Engineer: The target is a transposase IS200-like domain-containing protein from Planctomycetia: MPHELTFSCYSRLPLLNRDRTRQWFVDSLADARTKWPIDVWAWVIMPEHVHLLVAPRESNVDIGRFQGKVKERVARNAIRWLEIHAPERLPRITVKEGPRTRRRFWQPGGGYDRNITEVDALYASLTYIHMNPVKRGLVTLPEDWAWSSARYYAGISPAHLQMDPTLPSF

The starting design is a 68-residue minibinder: SKRPLVTFTREEMLEITKAMVEADARDTEEPGKEPMTEEEKEEFGEGAFAFYEKIVRHVNKVIREQNQ

A model of the two together, with the target as the first chain:
Amino acid sequence: MPHELTFSCYSRLPLLNRDRTRQWFVDSLADARTKWPIDVWAWVIMPEHVHLLVAPRESNVDIGRFQGKVKERVARNAIRWLEIHAPERLPRITVKEGPRTRRRFWQPGGGYDRNITEVDALYASLTYIHMNPVKRGLVTLPEDWAWSSARYYAGISPAHLQMDPTLPSF
Amino acid sequence: SKRPLVTFTREEMLEITKAMVEADARDTEEPGKEPMTEEEKEEFGEGAFAFYEKIVRHVNKVIREQNQ
């Protein structure tokens, strides 16, 4: 059963508004794609959040754990980079929890996870995900946003991520 | 056996894109943010439909290649 996933940066900060961070996300998703039996059907990186459309190839795949692994790698790389190169930016993502401090790249919690049971709803989700940059006014056409799977569907090379050509027909 | 091609009527796709515009408003709601005007919804829907057609064309190209 396919999942539409949405997860946001801590406090809706635009922490994904740098190509360095976007590339870390693409790399993390690409690595997870090779280690999990999950097909990637759509992705978009927005300045403050990510949308994914993924489908498990097996019935017992833990989507939440998959998502957690993708997110963890990005957060680790981003926080380490900030500690070394831009520590003045850390206070905005530093949270006090009693006597301890913690740094959060992502908003806590699992985000949005919707199971998609109908193929027409699946294709609506595909369209919605890719139209996000247009709705935000970042671009006028979805395929003009380099940080999504829109270019794959529009037939434009090169691709940032290998996609799975396994979408169901109807 | 071979995979069937994706087929949609224009009317079905327009209804899907309208539903997605309304659902998206729910997902991005912020204090003080106004909903899209009817004109803005129509323009967004036309763009969404155009991209949906690109998705279908791509998927059908892939299916044809897989069926060879």

Where do they meet?

Analyst: Two binder helices cover a largely hydrophobic target surface that includes Y123, Y128, M131 and Y153, while the binder's opening loop follows the target's tail, L167 to F170. All structures and binding effects here are model predictions, so experiments might disagree.

Engineer: Call the best design so far the parent. Which binds more strongly, the parent or I55→Y?

Analyst: The parent, by a wide predicted margin. In helix 2, I55 nestles against target Y123, L126 and Y153. The mutant cannot be placed reliably, so it is only an inference that tyrosine is too bulky or polar there.

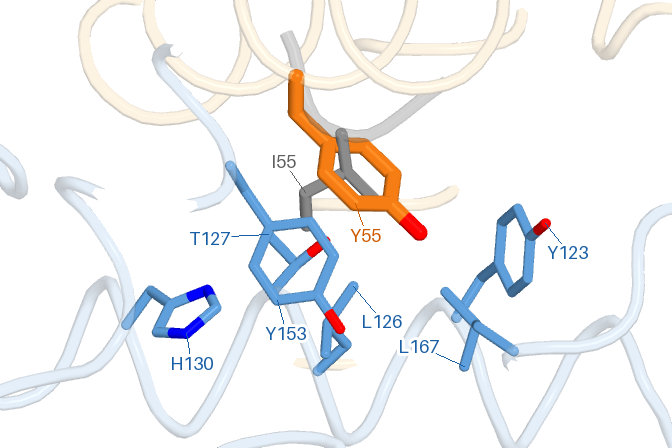
I55→Y, with the old side chain gray, the new one orange, and target residues including Y123, L126 and Y153 blue. These views use one predicted model apiece and draw its polar contacts as dashes; the text counts only contacts that most of the models share.

Engineer: Should I prioritize D27→M, in helix 1?

Analyst: There's no particular reason to, as predicted binding is unchanged. Aspartate only grazes target Y128, and methionine only grazes target H51 and Y128.

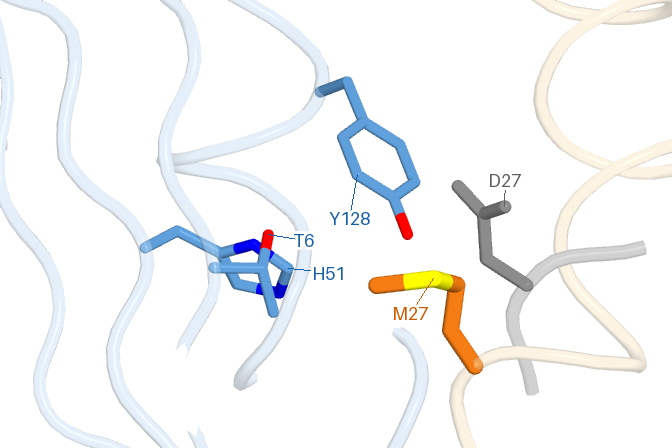
D27→M with target T6, H51 and Y128.

Engineer: Which way, if any, does M20→L move binding?

Analyst: It's predicted to stay put. Either hydrophobic side chain reaches from helix 1 to target A124 and Y128, although binder V6 loses touch with target F170 in the mutant.

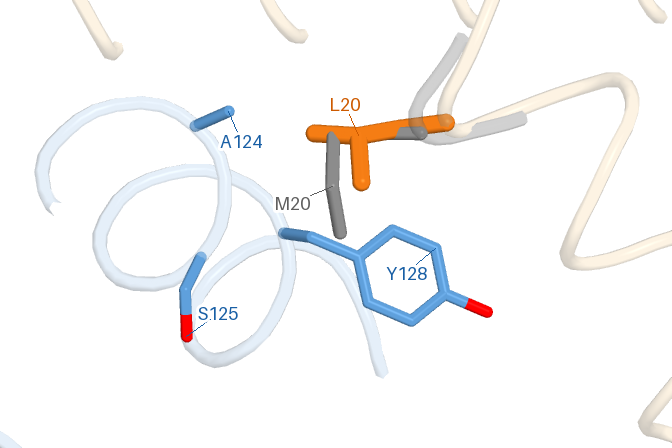
M20→L with target A124, S125 and Y128.

Engineer: Is binding lost with M36→Y?

Analyst: Yes, predicted binding falls sharply. M36, in the loop between the helices, just brushes target K135. That hardly explains such a loss, and the mutant has no dependable placement to inspect.

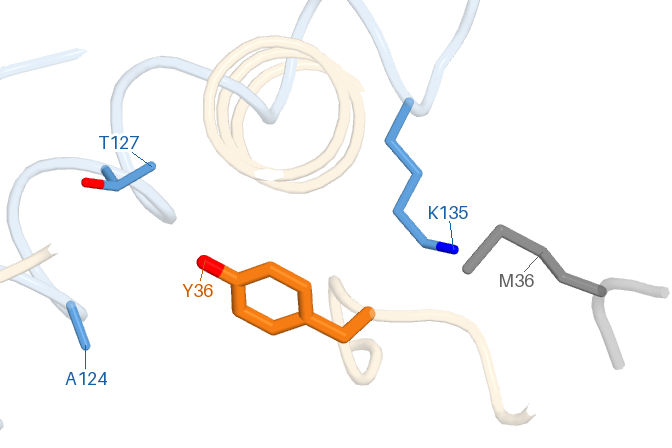
M36→Y overlaid on the parent's pose, with target A124, T127 and K135.

Engineer: Is the F8→W mutant a poorer binder than the parent?

Analyst: No, it's modelled as equivalent. The larger ring keeps this loop position's contact with target F170 and also reaches target V119 and D120, without evident benefit.

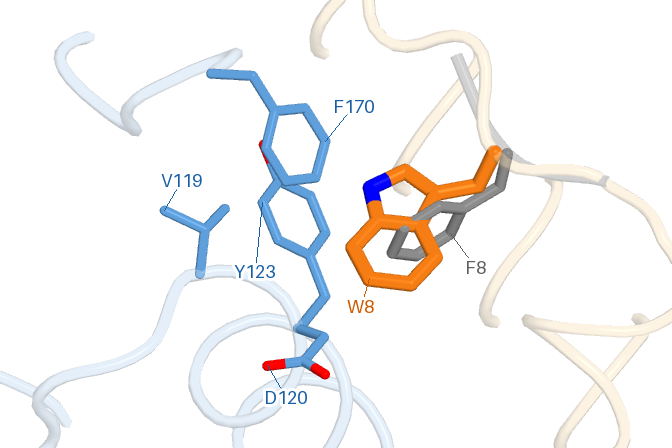
F8→W with target V119, D120, Y123 and F170.

Engineer: Suppose I introduce D27→A. What happens?

Analyst: Binding is expected to hold steady. A glancing contact with target Y128 gives way to one with target R12, suggesting that the aspartate contributes little in this parent.

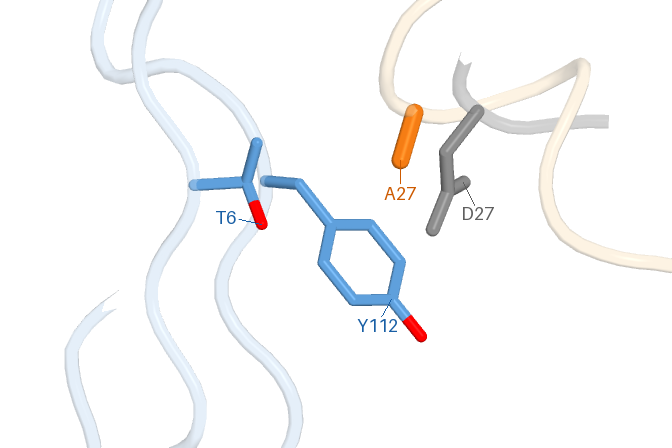
D27→A, with the parent overlaid on the mutant's pose, beside target T6 and Y112.

Engineer: How does V59→I rank against the parent?

Analyst: They look equivalent in the predictions. In helix 2, valine rests against target L167. Isoleucine adds target Y123 and Y153, and binder V6 also meets target Y123, yet the starting design remains the parent.

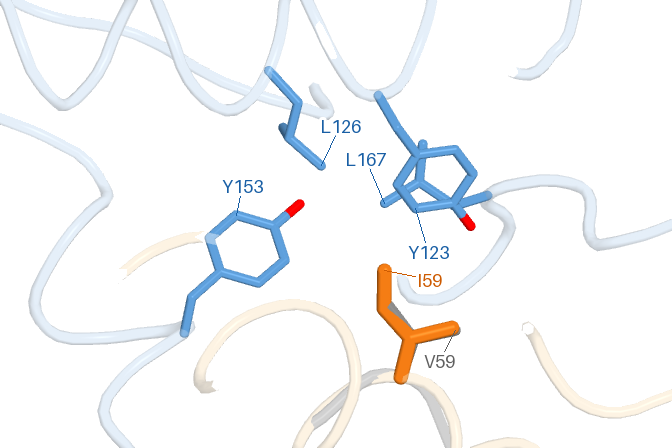
V59→I with target Y123, L126, Y153 and L167.

Engineer: Does D24→F deserve priority?

Analyst: Yes, predicted binding rises, and this becomes the parent. In helix 1, aspartate makes a hydrogen bond to target Y128 and a salt bridge to target K135. Phenylalanine gives up both bonds but lies against the same residues, plus target M131 and N132. Covering that patch with a ring probably outweighs polar bonds that compete with water. Binder P4, I16 and F44 gain contacts too.

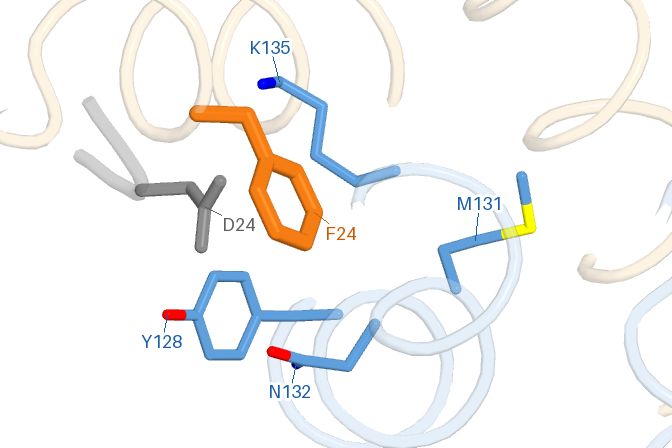
D24→F with target Y128, M131, N132 and K135.

Engineer: In what direction does F44→Y take binding?

Analyst: Downward, by prediction. F44, in helix 2, sits against target M131, V134 and K135. Tyrosine adds a hydrogen bond to the target's K135 backbone but leaves M131, and binder M36 and V62 lose contacts. Nonpolar fit may matter more here than the added bond.

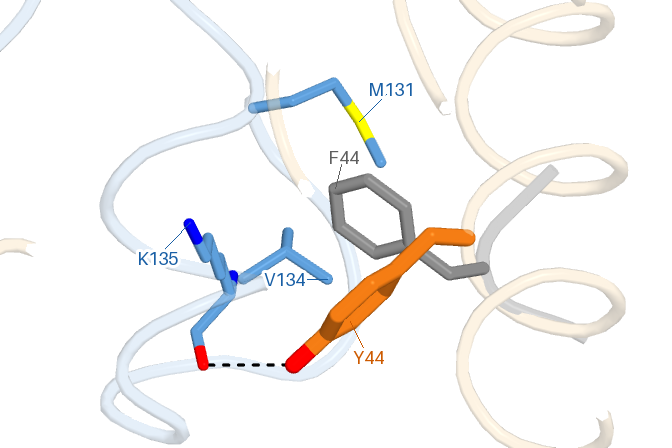
F44→Y with target M131, V134 and K135.

Engineer: Does M36→H cost any binding?

Analyst: No, it's predicted to be preserved. M36 leans on target K135 in this parent, while histidine finds no lasting partner. Binder F24 loses much of its packing, but new contacts from binder M20 and A23, and a salt bridge from binder D27 to target K135, may compensate.

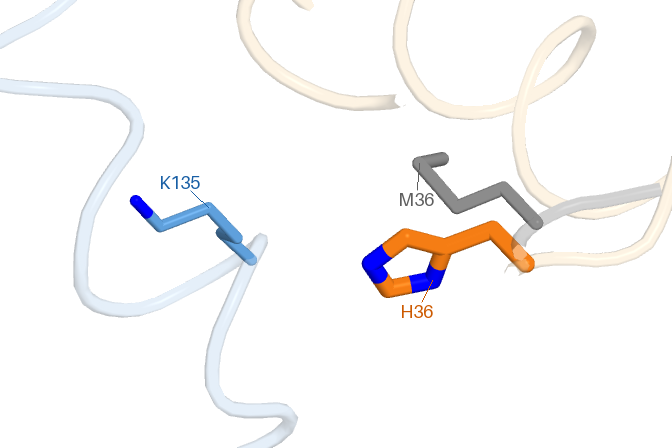
M36→H with target K135.

Engineer: Does I55→F make a poorer binder?

Analyst: Yes, it's computed to be poorer. The ring keeps isoleucine's partners, target Y123, L126 and Y153, and adds L167. Despite gains elsewhere, binder H58 loses its hydrogen bond to target Y152, and binder V62 leaves target P165. Since tyrosine also fares badly, a ring here may be bulky enough to displace helix 2.

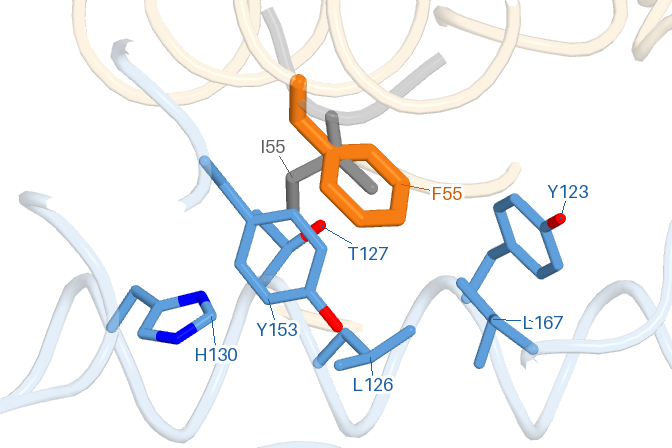
I55→F with target Y123, L126, Y153 and L167.

Engineer: What happens if I introduce P4→A?

Analyst: Predicted binding stays level. This loop position loses contact with target F170 but keeps its backbone hydrogen bond to target S169, which doesn't require proline. Binder D27 gains a hydrogen bond to target Y128.

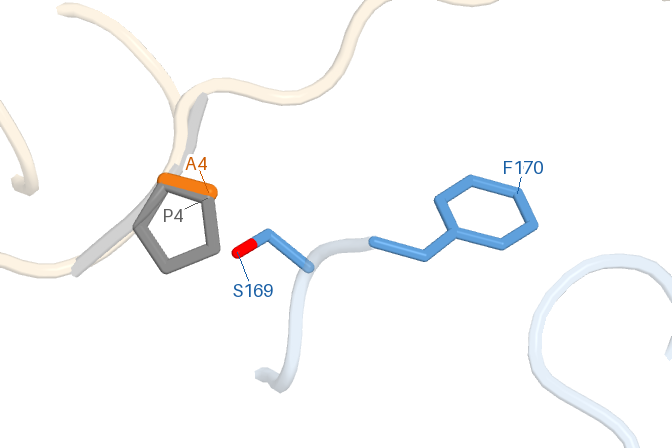
P4→A with target S169 and F170.

Engineer: Which is stronger, F44→W or the parent?

Analyst: The parent is predicted to be stronger. Tryptophan retains target M131 and K135 but loses V134, while binder F24 comes away from target M131 and N132. The larger ring may disturb the patch these positions share.

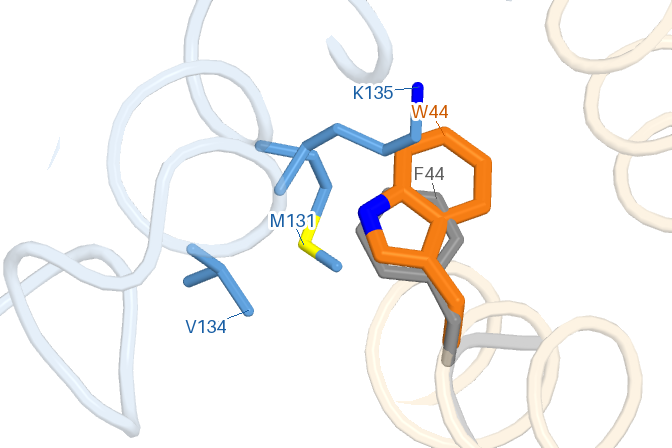
F44→W with target M131, V134 and K135.

Engineer: Should M20→Y be high on my list?

Analyst: No, modelled binding falls. In this parent, methionine meets target T127 and Y128. Tyrosine trades T127 for target A124, and binder E30 reaches target R136. The ring may be too large to sit well against this target helix.

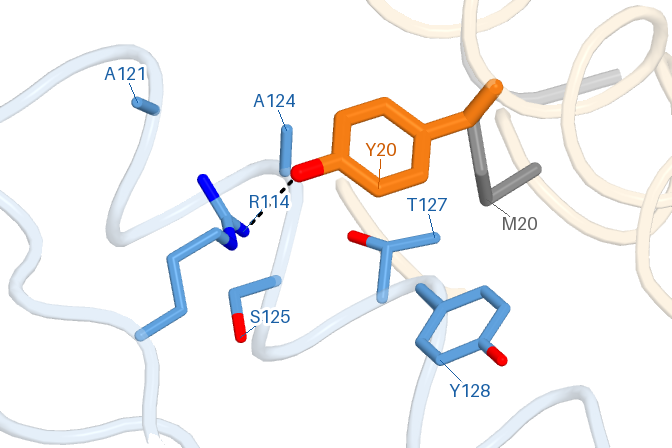
M20→Y with target residues including A124, T127 and Y128.

Engineer: Which way does M20→V move binding?

Analyst: Upward in the predictions, making this the parent. Valine keeps target T127 and Y128 and adds A124. Binder A23 also meets target Y128, though binder P4 leaves target F170. With leucine neutral on the earlier parent and tyrosine worse, a compact side chain plausibly lets the helices fit more closely.

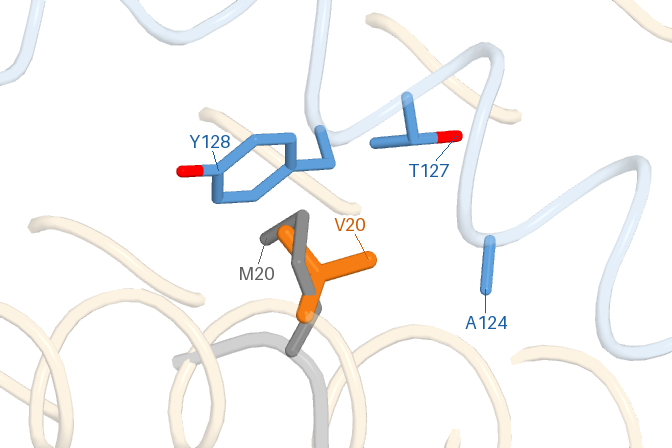
M20→V with target A124, T127 and Y128.

Engineer: Is binding lost with P31→E?

Analyst: No, a gain is predicted, and the mutation is carried forward. Neither residue at this helix 1 position touches the target steadily, so direct contacts don't explain it. Elsewhere, binder V6 and V56 reach target Y123, and binder T28 hydrogen-bonds to target K135. Replacing proline, which restricts the backbone, may let the helix settle differently.

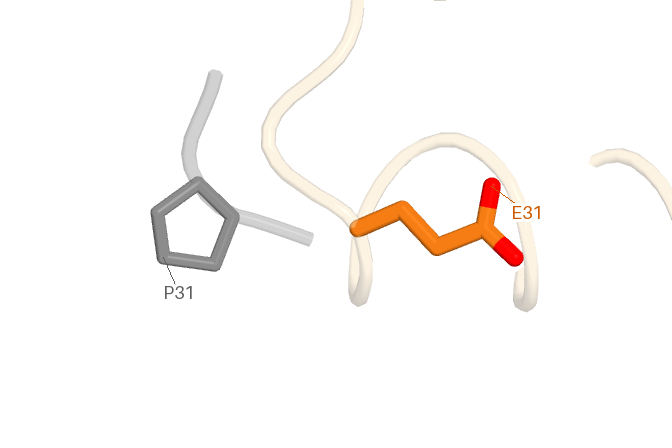
P31→E, with the parent overlaid on the mutant's pose and no target residue near enough to draw.

Engineer: Is the I63→L mutant poorer than the parent?

Analyst: No, it's expected to be equivalent, so the parent stays. In helix 2, isoleucine skims target S169, and leucine makes fuller contact to no apparent advantage.

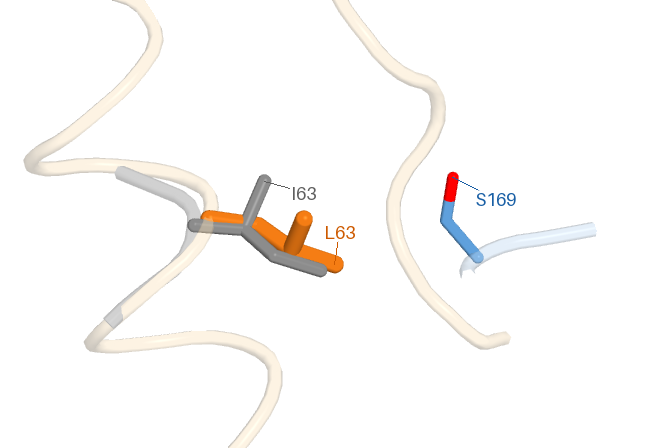
I63→L with target S169.

Engineer: Which design comes out best overall?

Analyst: The one carrying M20→V + D24→F + P31→E, which is predicted to bind far better than the start: SKRPLVTFTREEMLEITKAVVEAFARDTEEEGKEPMTEEEKEEFGEGAFAFYEKIVRHVNKVIREQNQ

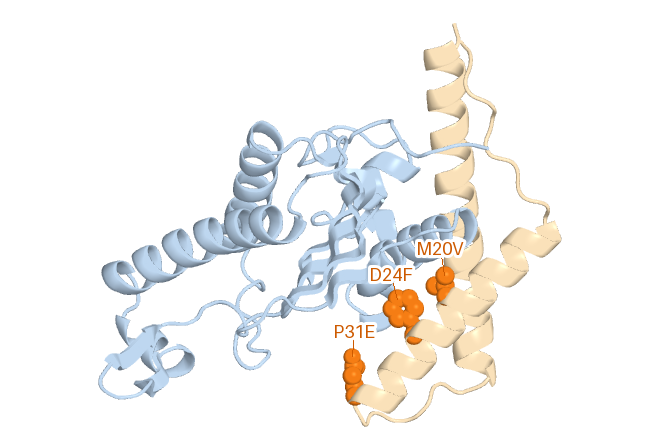
The final complex, with the target pale blue, the binder pale orange, and the side chains from M20→V + D24→F + P31→E as orange spheres.

Engineer: So what does this target want from a binder?

Analyst: The predictions favor hydrophobic side chains of well-matched size. That means compact valine at binder position 20 against target A124, T127 and Y128, phenylalanines at 24 and 44 around target M131 and K135, and isoleucine at 55 against target Y123, L126 and Y153. They also favor glutamate over proline at 31, probably for an indirect reason.

Around that core, the modelled binder sets F51 against target H130, P142 and A150, pairs K54 with target E143, and hydrogen-bonds H58 to target Y152, though no mutant tests these positions.

The predictions argue against tyrosine or phenylalanine at binder position 55, tyrosine or tryptophan at 44, and tyrosine at 20 or 36. Extra contact alone, as at 8, 59 and 63, brings no expected gain, so judge a larger side chain by what it does to its neighbors as well as by what it reaches.